Substitutions in a minibinder against a Bacillota eL8/eL30-family protein

The starting design is a helical minibinder of 94 residues, set against a ribosomal protein eL8/eL30/eS12/Gadd45 domain-containing protein from Bacillota.

Target sequence: MQKLLNMLGLCARAGRLTTGEKACLDKIRSGGAYVALLDGASAKNAVKSITDACTYHEVPLIRTPEYALGDAIGKPGRMACVVTDEGFAKSIIKIYQSI

Starting design: SNDWAEILEEFRRRARRLAGKYGAGSEAVYDAVRRLMRERGFSDEEIEEFIRDFRELIEFISPDAERRILLLLIFVAQYLGVSAAMDLLERLEQ

Backbone model:
Amino acid sequence: MQKLLNMLGLCARAGRLTTGEKACLDKIRSGGAYVALLDGASAKNAVKSITDACTYHEVPLIRTPEYALGDAIGKPGRMACVVTDEGFAKSIIKIYQSI
Amino acid sequence: SNDWAEILEEFRRRARRLAGKYGAGSEAVYDAVRRLMRERGFSDEEIEEFIRDFRELIEFISPDAERRILLLLIFVAQYLGVSAAMDLLERLEQ
Repeated sequence: MQKLLNMLGLCARAGRLTTGEKACLDKIRSGGAYVALLDGASAKNAVKSITDACTYHEVPLIRTPEYALGDAIGKPGRMACVVTDEGFAKSIIKIYQSI
Repeated sequence: SNDWAEILEEFRRRARRLAGKYGAGSEAVYDAVRRLMRERGFSDEEIEEFIRDFRELIEFISPDAERRILLLLIFVAQYLGVSAAMDLLERLEQ
């Protein structure tokens, strides 16, 4: 998990990450999201909204430990993000699958 | 490549076969989900909320059985993990 969170931090610094529920939904719906991430502490209606969009648009979804997401991307308290770069997304998914 | 594309391809293939068996809106499919979730320690309330949330997702989608089974597999994978989606497939294919 820490390796995944570190890669997510690199992704954020490279400007290849969108955060905020509405912006994430827009990216998922438009085909601009290659993987979505939800914090384990995310509120029920945010989880439902993002998971429904990911399910419909066939975007993989990763859950992080509670309160880990925002710290990893340098935006404490953020509960959702999407990766907008296919290369970073493949690396993140590969790390996740090795856990 | 990534394993997600391979997982989706497998889900599509197996959903196509299951659509011939179950049809759209089959209660047998939802009963399999209930049994799977009970075995994993979910309460009856949690199980019915899960199914209700899925039915809400597909309410305005074509009643095509293959598409609805595919979406159910992805929905299970997103909430419960890919292994749970594979377990569901095995139960439905019995």

Binder helices 3 and 4 lie along the target helix spanning K44 to Y56, and binder helix 1 meets the target loop from E58 to P60 that follows it. All structures and binding effects here are computed predictions, not measurements. Each variant is built on, and compared with, the best design so far, called the baseline.

Variant 1 is L57->F + Q78->N. Binder L57 (helix 3) rests on target D52 and T55, while Q78 (helix 4) touches target T51 and L61 and hydrogen-bonds to the V59 and L61 backbone. As a result of the pair, predicted affinity increases, and both are carried forward. F57 additionally reaches target Y56, and N78 keeps the backbone bonds while trading T51 for P60. Binder F75 picks up target T51, and binder D53 loses its salt bridge to target K48. Wider aromatic coverage or a shorter, less flexible amide could explain the gain.

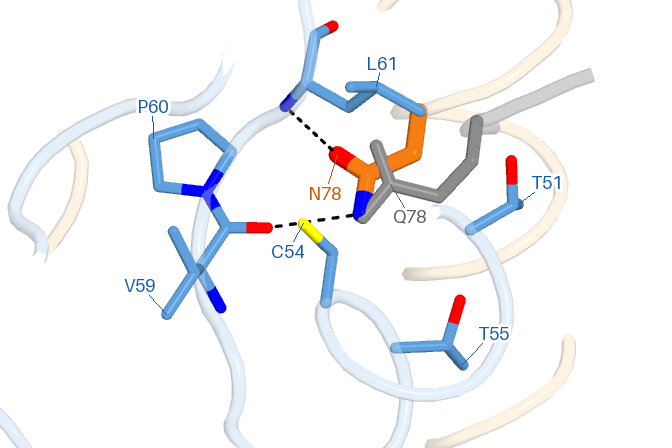
Q78->N beside target T51, V59, P60 and L61, with the old side chain gray, the new one orange and target residues blue. Throughout, dashed lines are the polar contacts of just the one model drawn; the text goes by what most predictions agree on, which may be fewer bonds.

Variant 2 is F75->Y + Y79->F, both in helix 4. Binder F75 lies on target T51 and T55, and Y79 now has no stable contact. Introducing the pair into the binder keeps its predicted affinity about level, so the baseline stays. Y75 covers the same threonines and F79 only grazes target V47, suggesting that neither hydroxyl matters much.

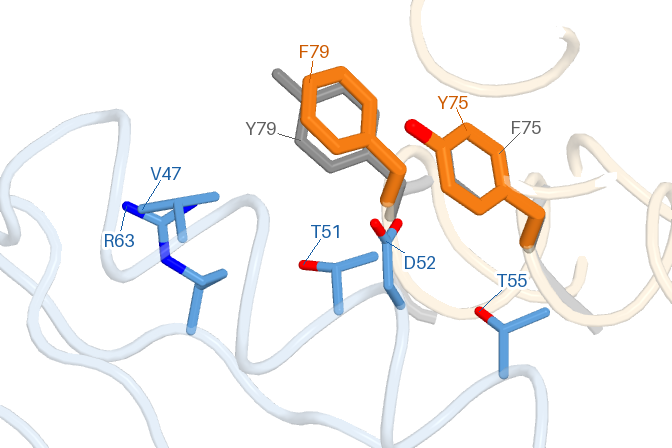
F75->Y + Y79->F near target V47, T51 and T55.

Variant 3 is F57->M + Y79->F. Binder F57 spans target D52, T55 and Y56, while Y79 makes no lasting contact. After these substitutions, the modelled affinity is lower. M57 misses target Y56, although F79 reaches T51. Since F79 was tolerated in variant 2, losing the ring at 57 is the likelier cause.

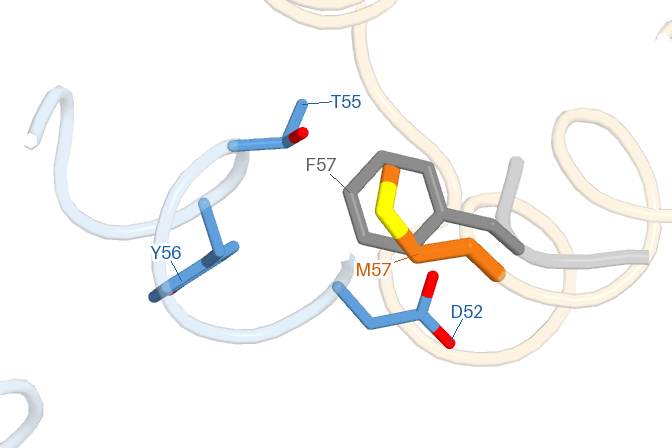
F57->M beside target D52, T55 and Y56.

Variant 4 is R12->K + Y79->M. Binder R12 (helix 1) forms a salt bridge with target E58, and Y79 is unengaged. Introducing the pair is expected to raise binding greatly, and it becomes the baseline. K12 keeps the bridge and M79 settles on target T51, while binder F75 leaves target T55. Flexible methionine may fit the threonine's methyl group better than tyrosine does, but the substitutions are not separated, and the contacts hardly explain so large a gain.

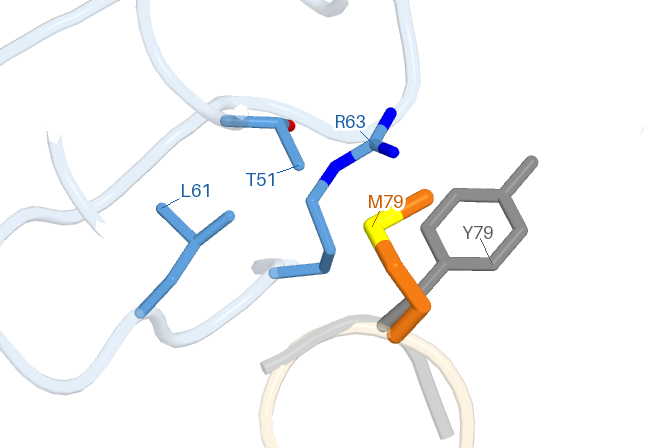
Y79->M near target T51, L61 and R63.

Variant 5 is S1->T + L71->N. Binder S1, at the chain's start, brushes target Q97, and L71 (helix 4) sits on target T55. Relative to the baseline, this variant is predicted to bind worse. T1 has no stable contact, and N71 still meets T55. Binder I58 moves onto target D52 and T55, but binder F57 loses T55 and Y56, and binder R67 loses its bond to the Y56 backbone. A polar amide at 71 may unsettle this hydrophobic cluster.

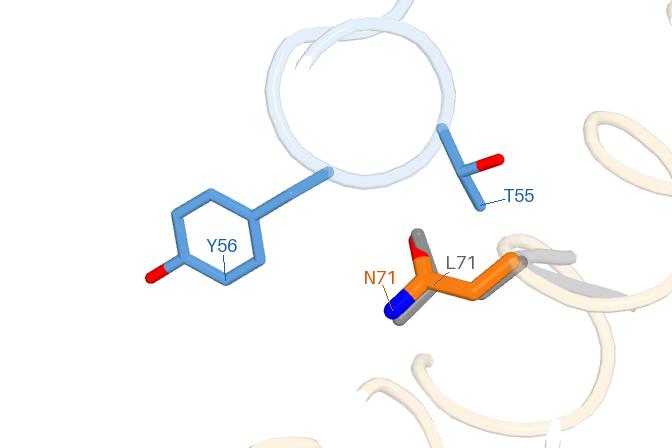
L71->N beside target T55 and Y56.

Variant 6 is W4->Y + D53->Q + M79->N. Binder W4 (helix 1) covers target E58, V59 and P60 and hydrogen-bonds to the E58 backbone. Binder D53 (helix 3) has a backbone hydrogen bond with target K48, and M79 rests on target T51. As a result of the three, computed affinity falls sharply. Y4 retains only P60, while Q53 and N79 scarcely reach their partners. Binder E56 gains a salt bridge to target K48 and binder F75 regains target T55, apparently too little to offset losses at all three sites.

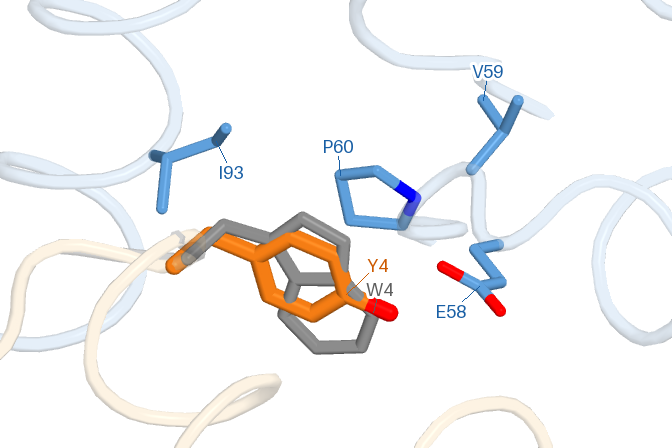
W4->Y beside target E58, V59 and P60.

Variant 7 is R67->M + M79->H. Binder R67 (helix 4) pairs with target E58 and bonds to the Y56 backbone, and M79 lies on target T51. Introducing these into the binder greatly lowers its predicted affinity. No reliable arrangement of the complex emerges, so new contacts are unknown. Removing a positive charge near target E58 or placing a polar ring at 79 could each contribute.

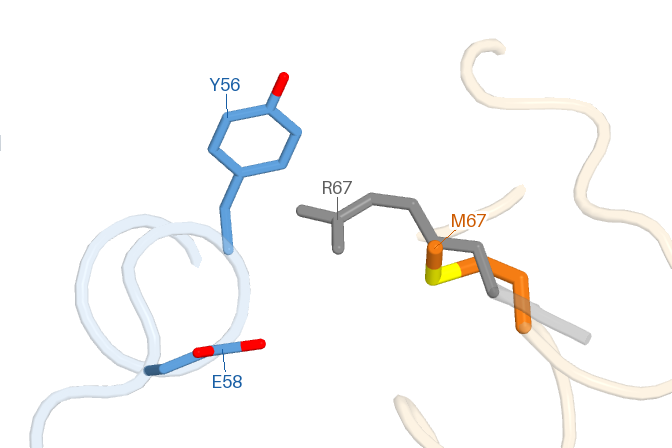
R67->M near target Y56 and E58.

Variant 8 is I47->V + S62->R + F75->Y. Binder I47 (helix 3) and S62 (a loop) have no stable target contacts, and F75 touches target T51. After these substitutions, the predicted affinity is about the same, and none is kept. V47 and R62 remain unengaged, and Y75 stays on T51, again suggesting that either ring serves. Binder R67 loses both its salt bridge and its hydrogen bond, so those particular contacts appear dispensable here.

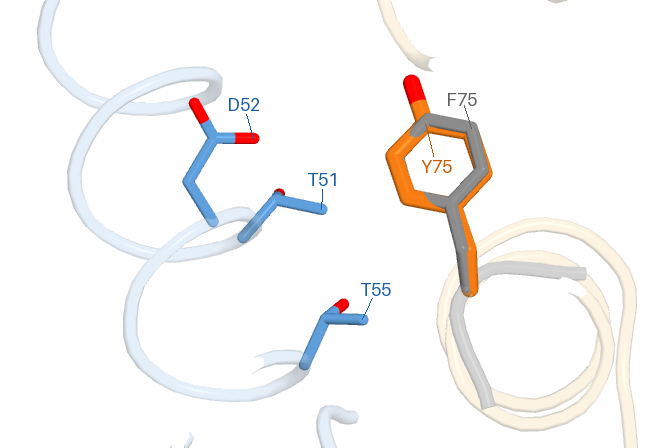
F75->Y near target T51, D52 and T55.

Variant 9 is W4->I + N78->F. Binder W4 bonds to the backbone of target E58, and N78 to that of V59 and L61, with both touching P60. Introducing the pair is expected to lower binding severely. The complex has no dependable predicted placement. Neither new side chain can hydrogen-bond, which probably leaves target backbone groups without partners, and phenylalanine may be too bulky at 78.

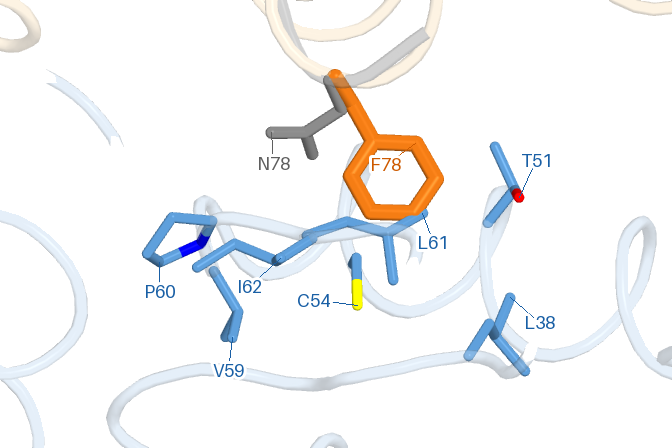
N78->F near target V59, P60 and L61, with the variant laid onto the earlier design's pose.

Variant 10 is F57->E + F75->L. Binder F57 covers target D52, T55 and Y56, and F75 covers T51. Relative to the baseline, the pair is predicted to bind far worse. E57 forms a salt bridge with target K48, but gives up T55 and Y56 and sits close to the like-charged D52. L75 shifts to target T55, and binder D53 loses its bond with K48. Repulsion and lost aromatic packing probably outweigh the new bridge.

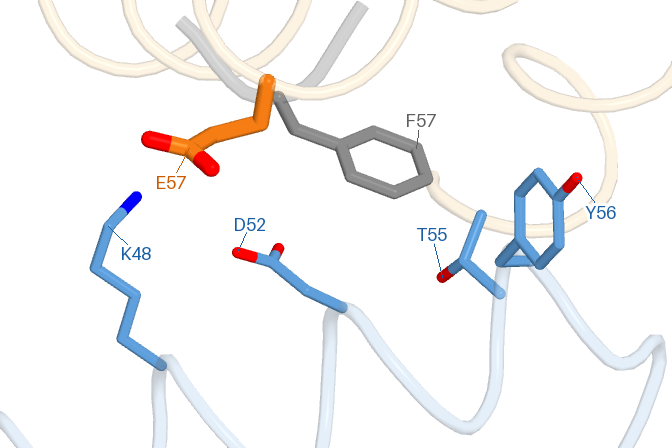
F57->E beside target K48, D52, T55 and Y56.

Variant 11 is L71->M + I74->P. Both binder residues sit in helix 4 against target T55, and I74 also touches E58. As a result of the pair, predicted affinity drops steeply. The binder cannot be placed with confidence. Proline lacks the backbone NH that a helix needs and probably distorts helix 4, so little can be inferred about M71.

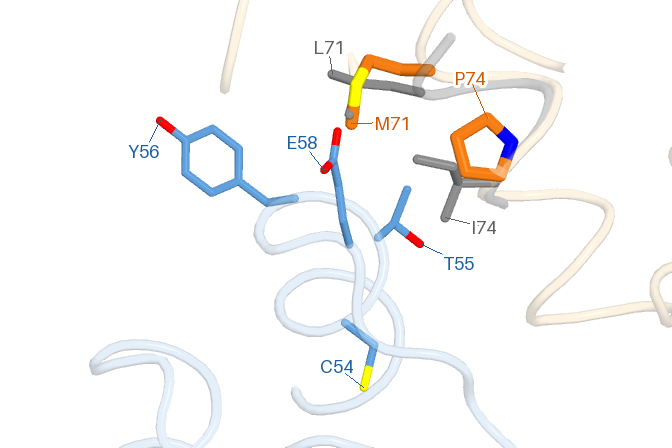
L71->M + I74->P near target T55, Y56 and E58.

Variant 12 is D3->Y + R67->E. Binder D3, in the opening loop, has no stable contact, while R67 engages target Y56 and E58. Introducing these into the binder greatly lowers its modelled affinity. Y3 reaches target Q97, but E67 holds no contact. Lost contacts at 67 were tolerated in variant 8, so a negative charge near target E58 may be the larger problem, though Y3 could contribute.

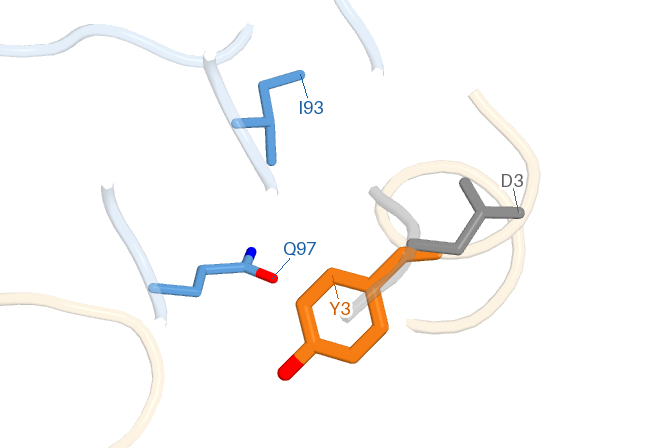
D3->Y near target I93 and Q97.

Variant 13 is K12->M + F57->L + R67->F. Binder K12 and R67 both pair with target E58, and F57 lies on target D52, T55 and Y56. After these substitutions, the predicted affinity is far lower. The binder adopts a different pose, with L57 at target M7 and S91, F67 on R16 and F88, and M12 unengaged. Removing both positive partners of E58, along with the ring at 57, plausibly destabilizes the original arrangement.

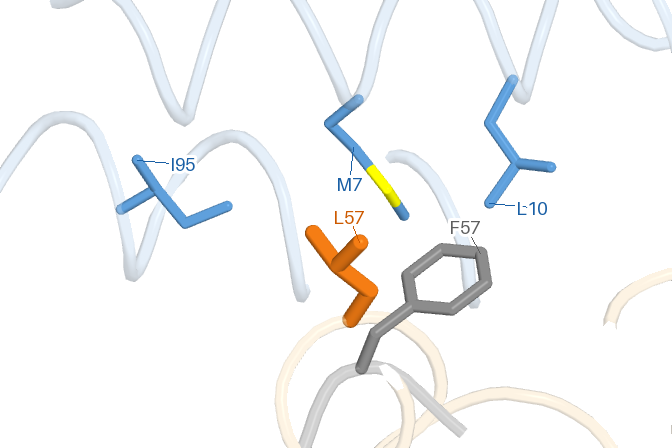
F57->L near target M7, L10 and I95, with the old binder laid onto the new pose.

Variant 14 is D3->G + F57->V. Binder D3 is unengaged, and F57 reaches from target D52 and T55 to Y56. Introducing the pair is expected to lower binding greatly. G3 makes no stable contact, and V57 falls short of Y56, as methionine did. At target K48, a salt bridge from binder E56 replaces the bond with binder D53. Valine is small and poorly suited to helices, which may explain the loss, although glycine could also loosen the start of helix 1.

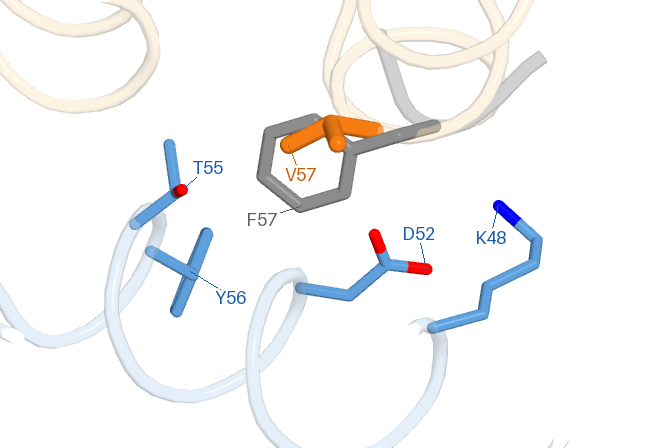
F57->V beside target D52, T55 and Y56.

Variant 15 is I74->N + N78->R. Binder I74 lies against target T55 and E58, and N78 bonds to the V59 and L61 backbone. Relative to the baseline, this variant is predicted to bind far worse. No trustworthy pose is obtained. Asparagine removes hydrophobic surface at 74, and arginine probably cannot reproduce the short amide's bonding geometry at 78.

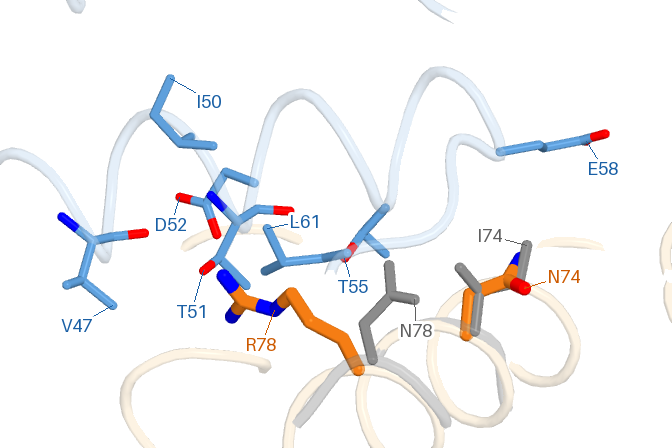
I74->N + N78->R near target T51, T55, E58 and L61, with the variant laid onto the earlier design's pose.

Variant 16 is F60->R + I61->V + L71->Y. In helix 3, binder F60 has no stable contact and I61 touches target Y56, while L71 in helix 4 rests on target T55. As a result of the three, predicted affinity increases, and all are carried forward. R60 forms a salt bridge with target D52 despite the nearby positive K48, V61 stays on Y56, and Y71 covers both T55 and Y56. Binder E56 gains a bridge to target K48 and binder S1 settles on target Q97, while binder R67 loses its backbone bond. The added charge pairing and aromatic packing are both plausible causes.

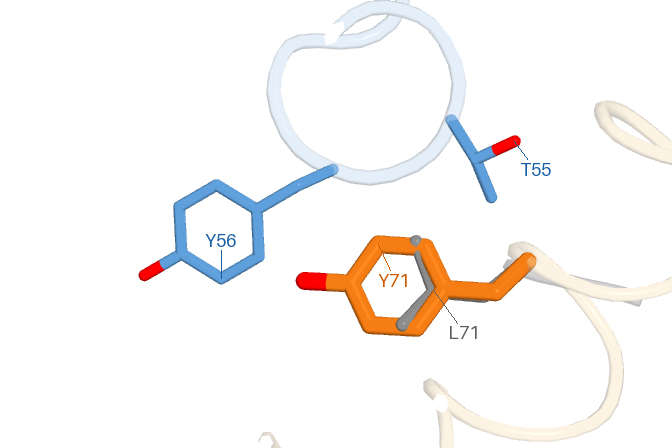
L71->Y beside target T55 and Y56.

Variant 17 is L8->A + R60->I + F75->L. Binder L8 (helix 1) touches target E58, R60 pairs with D52, and F75 lies on T51. Introducing these into the binder greatly lowers its predicted affinity. The pose changes, with I60 on target S91, K94 and I95, L75 on L10, R13 and A14, and A8 unengaged. Weakening three separate parts of the original interface probably lets another surface compete.

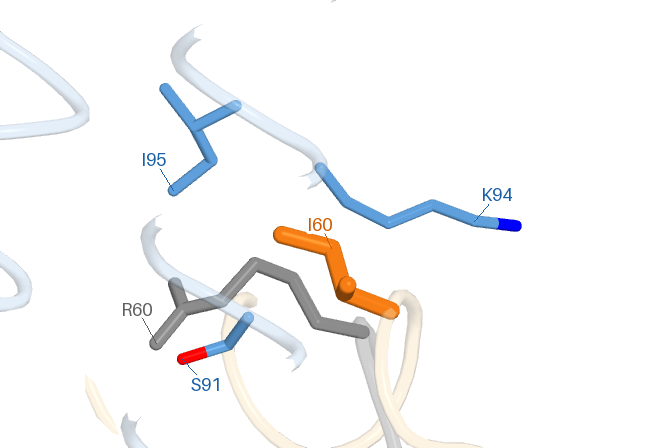
R60->I near target S91, K94 and I95, with the old binder laid onto the new pose.

The best design is variant 16, which carries R12->K + L57->F + F60->R + I61->V + L71->Y + Q78->N + Y79->M relative to the start. It is predicted to bind far better than the starting design, through a confidently modelled interface.

Final design: SNDWAEILEEFKRRARRLAGKYGAGSEAVYDAVRRLMRERGFSDEEIEEFIRDFREFIERVSPDAERRILYLLIFVANMLGVSAAMDLLERLEQ

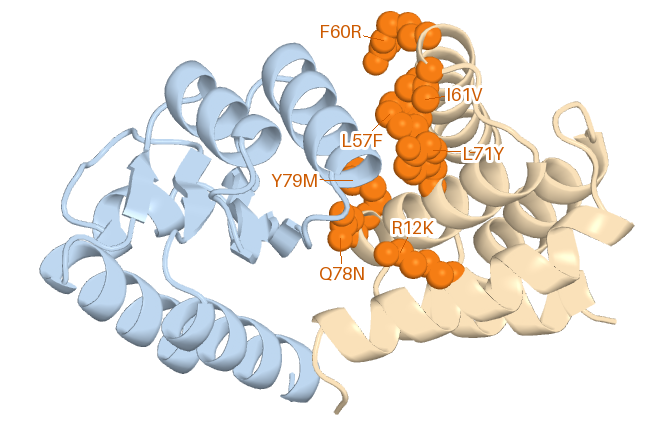
The whole final complex, with the target pale blue, the binder pale orange and side chains that differ from the start as orange spheres.

The predictions favor hydrophobic cover along the target helix: phenylalanine at binder 57 and tyrosine at 71 over target T55 and Y56, with a small aliphatic residue at 61 alongside, and methionine at 79 with either phenylalanine or tyrosine at 75 over target T51. Along the target's E58 to L61 stretch, they favor tryptophan at binder 4 and asparagine at 78 to bond with the backbone, supported by hydrophobic residues at 8 and 74. The favored charges are complementary, with binder K12 and R67 facing target E58, binder R60 facing target D52, and binder E49 and E56 facing target K44 and K48.

The predictions disfavor acidic or non-aromatic residues at binder 57, loss or reversal of the positive charge at 67, large side chains at 78, asparagine at 71, 74 or 79, and proline within helix 4. Because every variant combines substitutions, these preferences are inferences, best supported where several variants agree, as at binder position 57.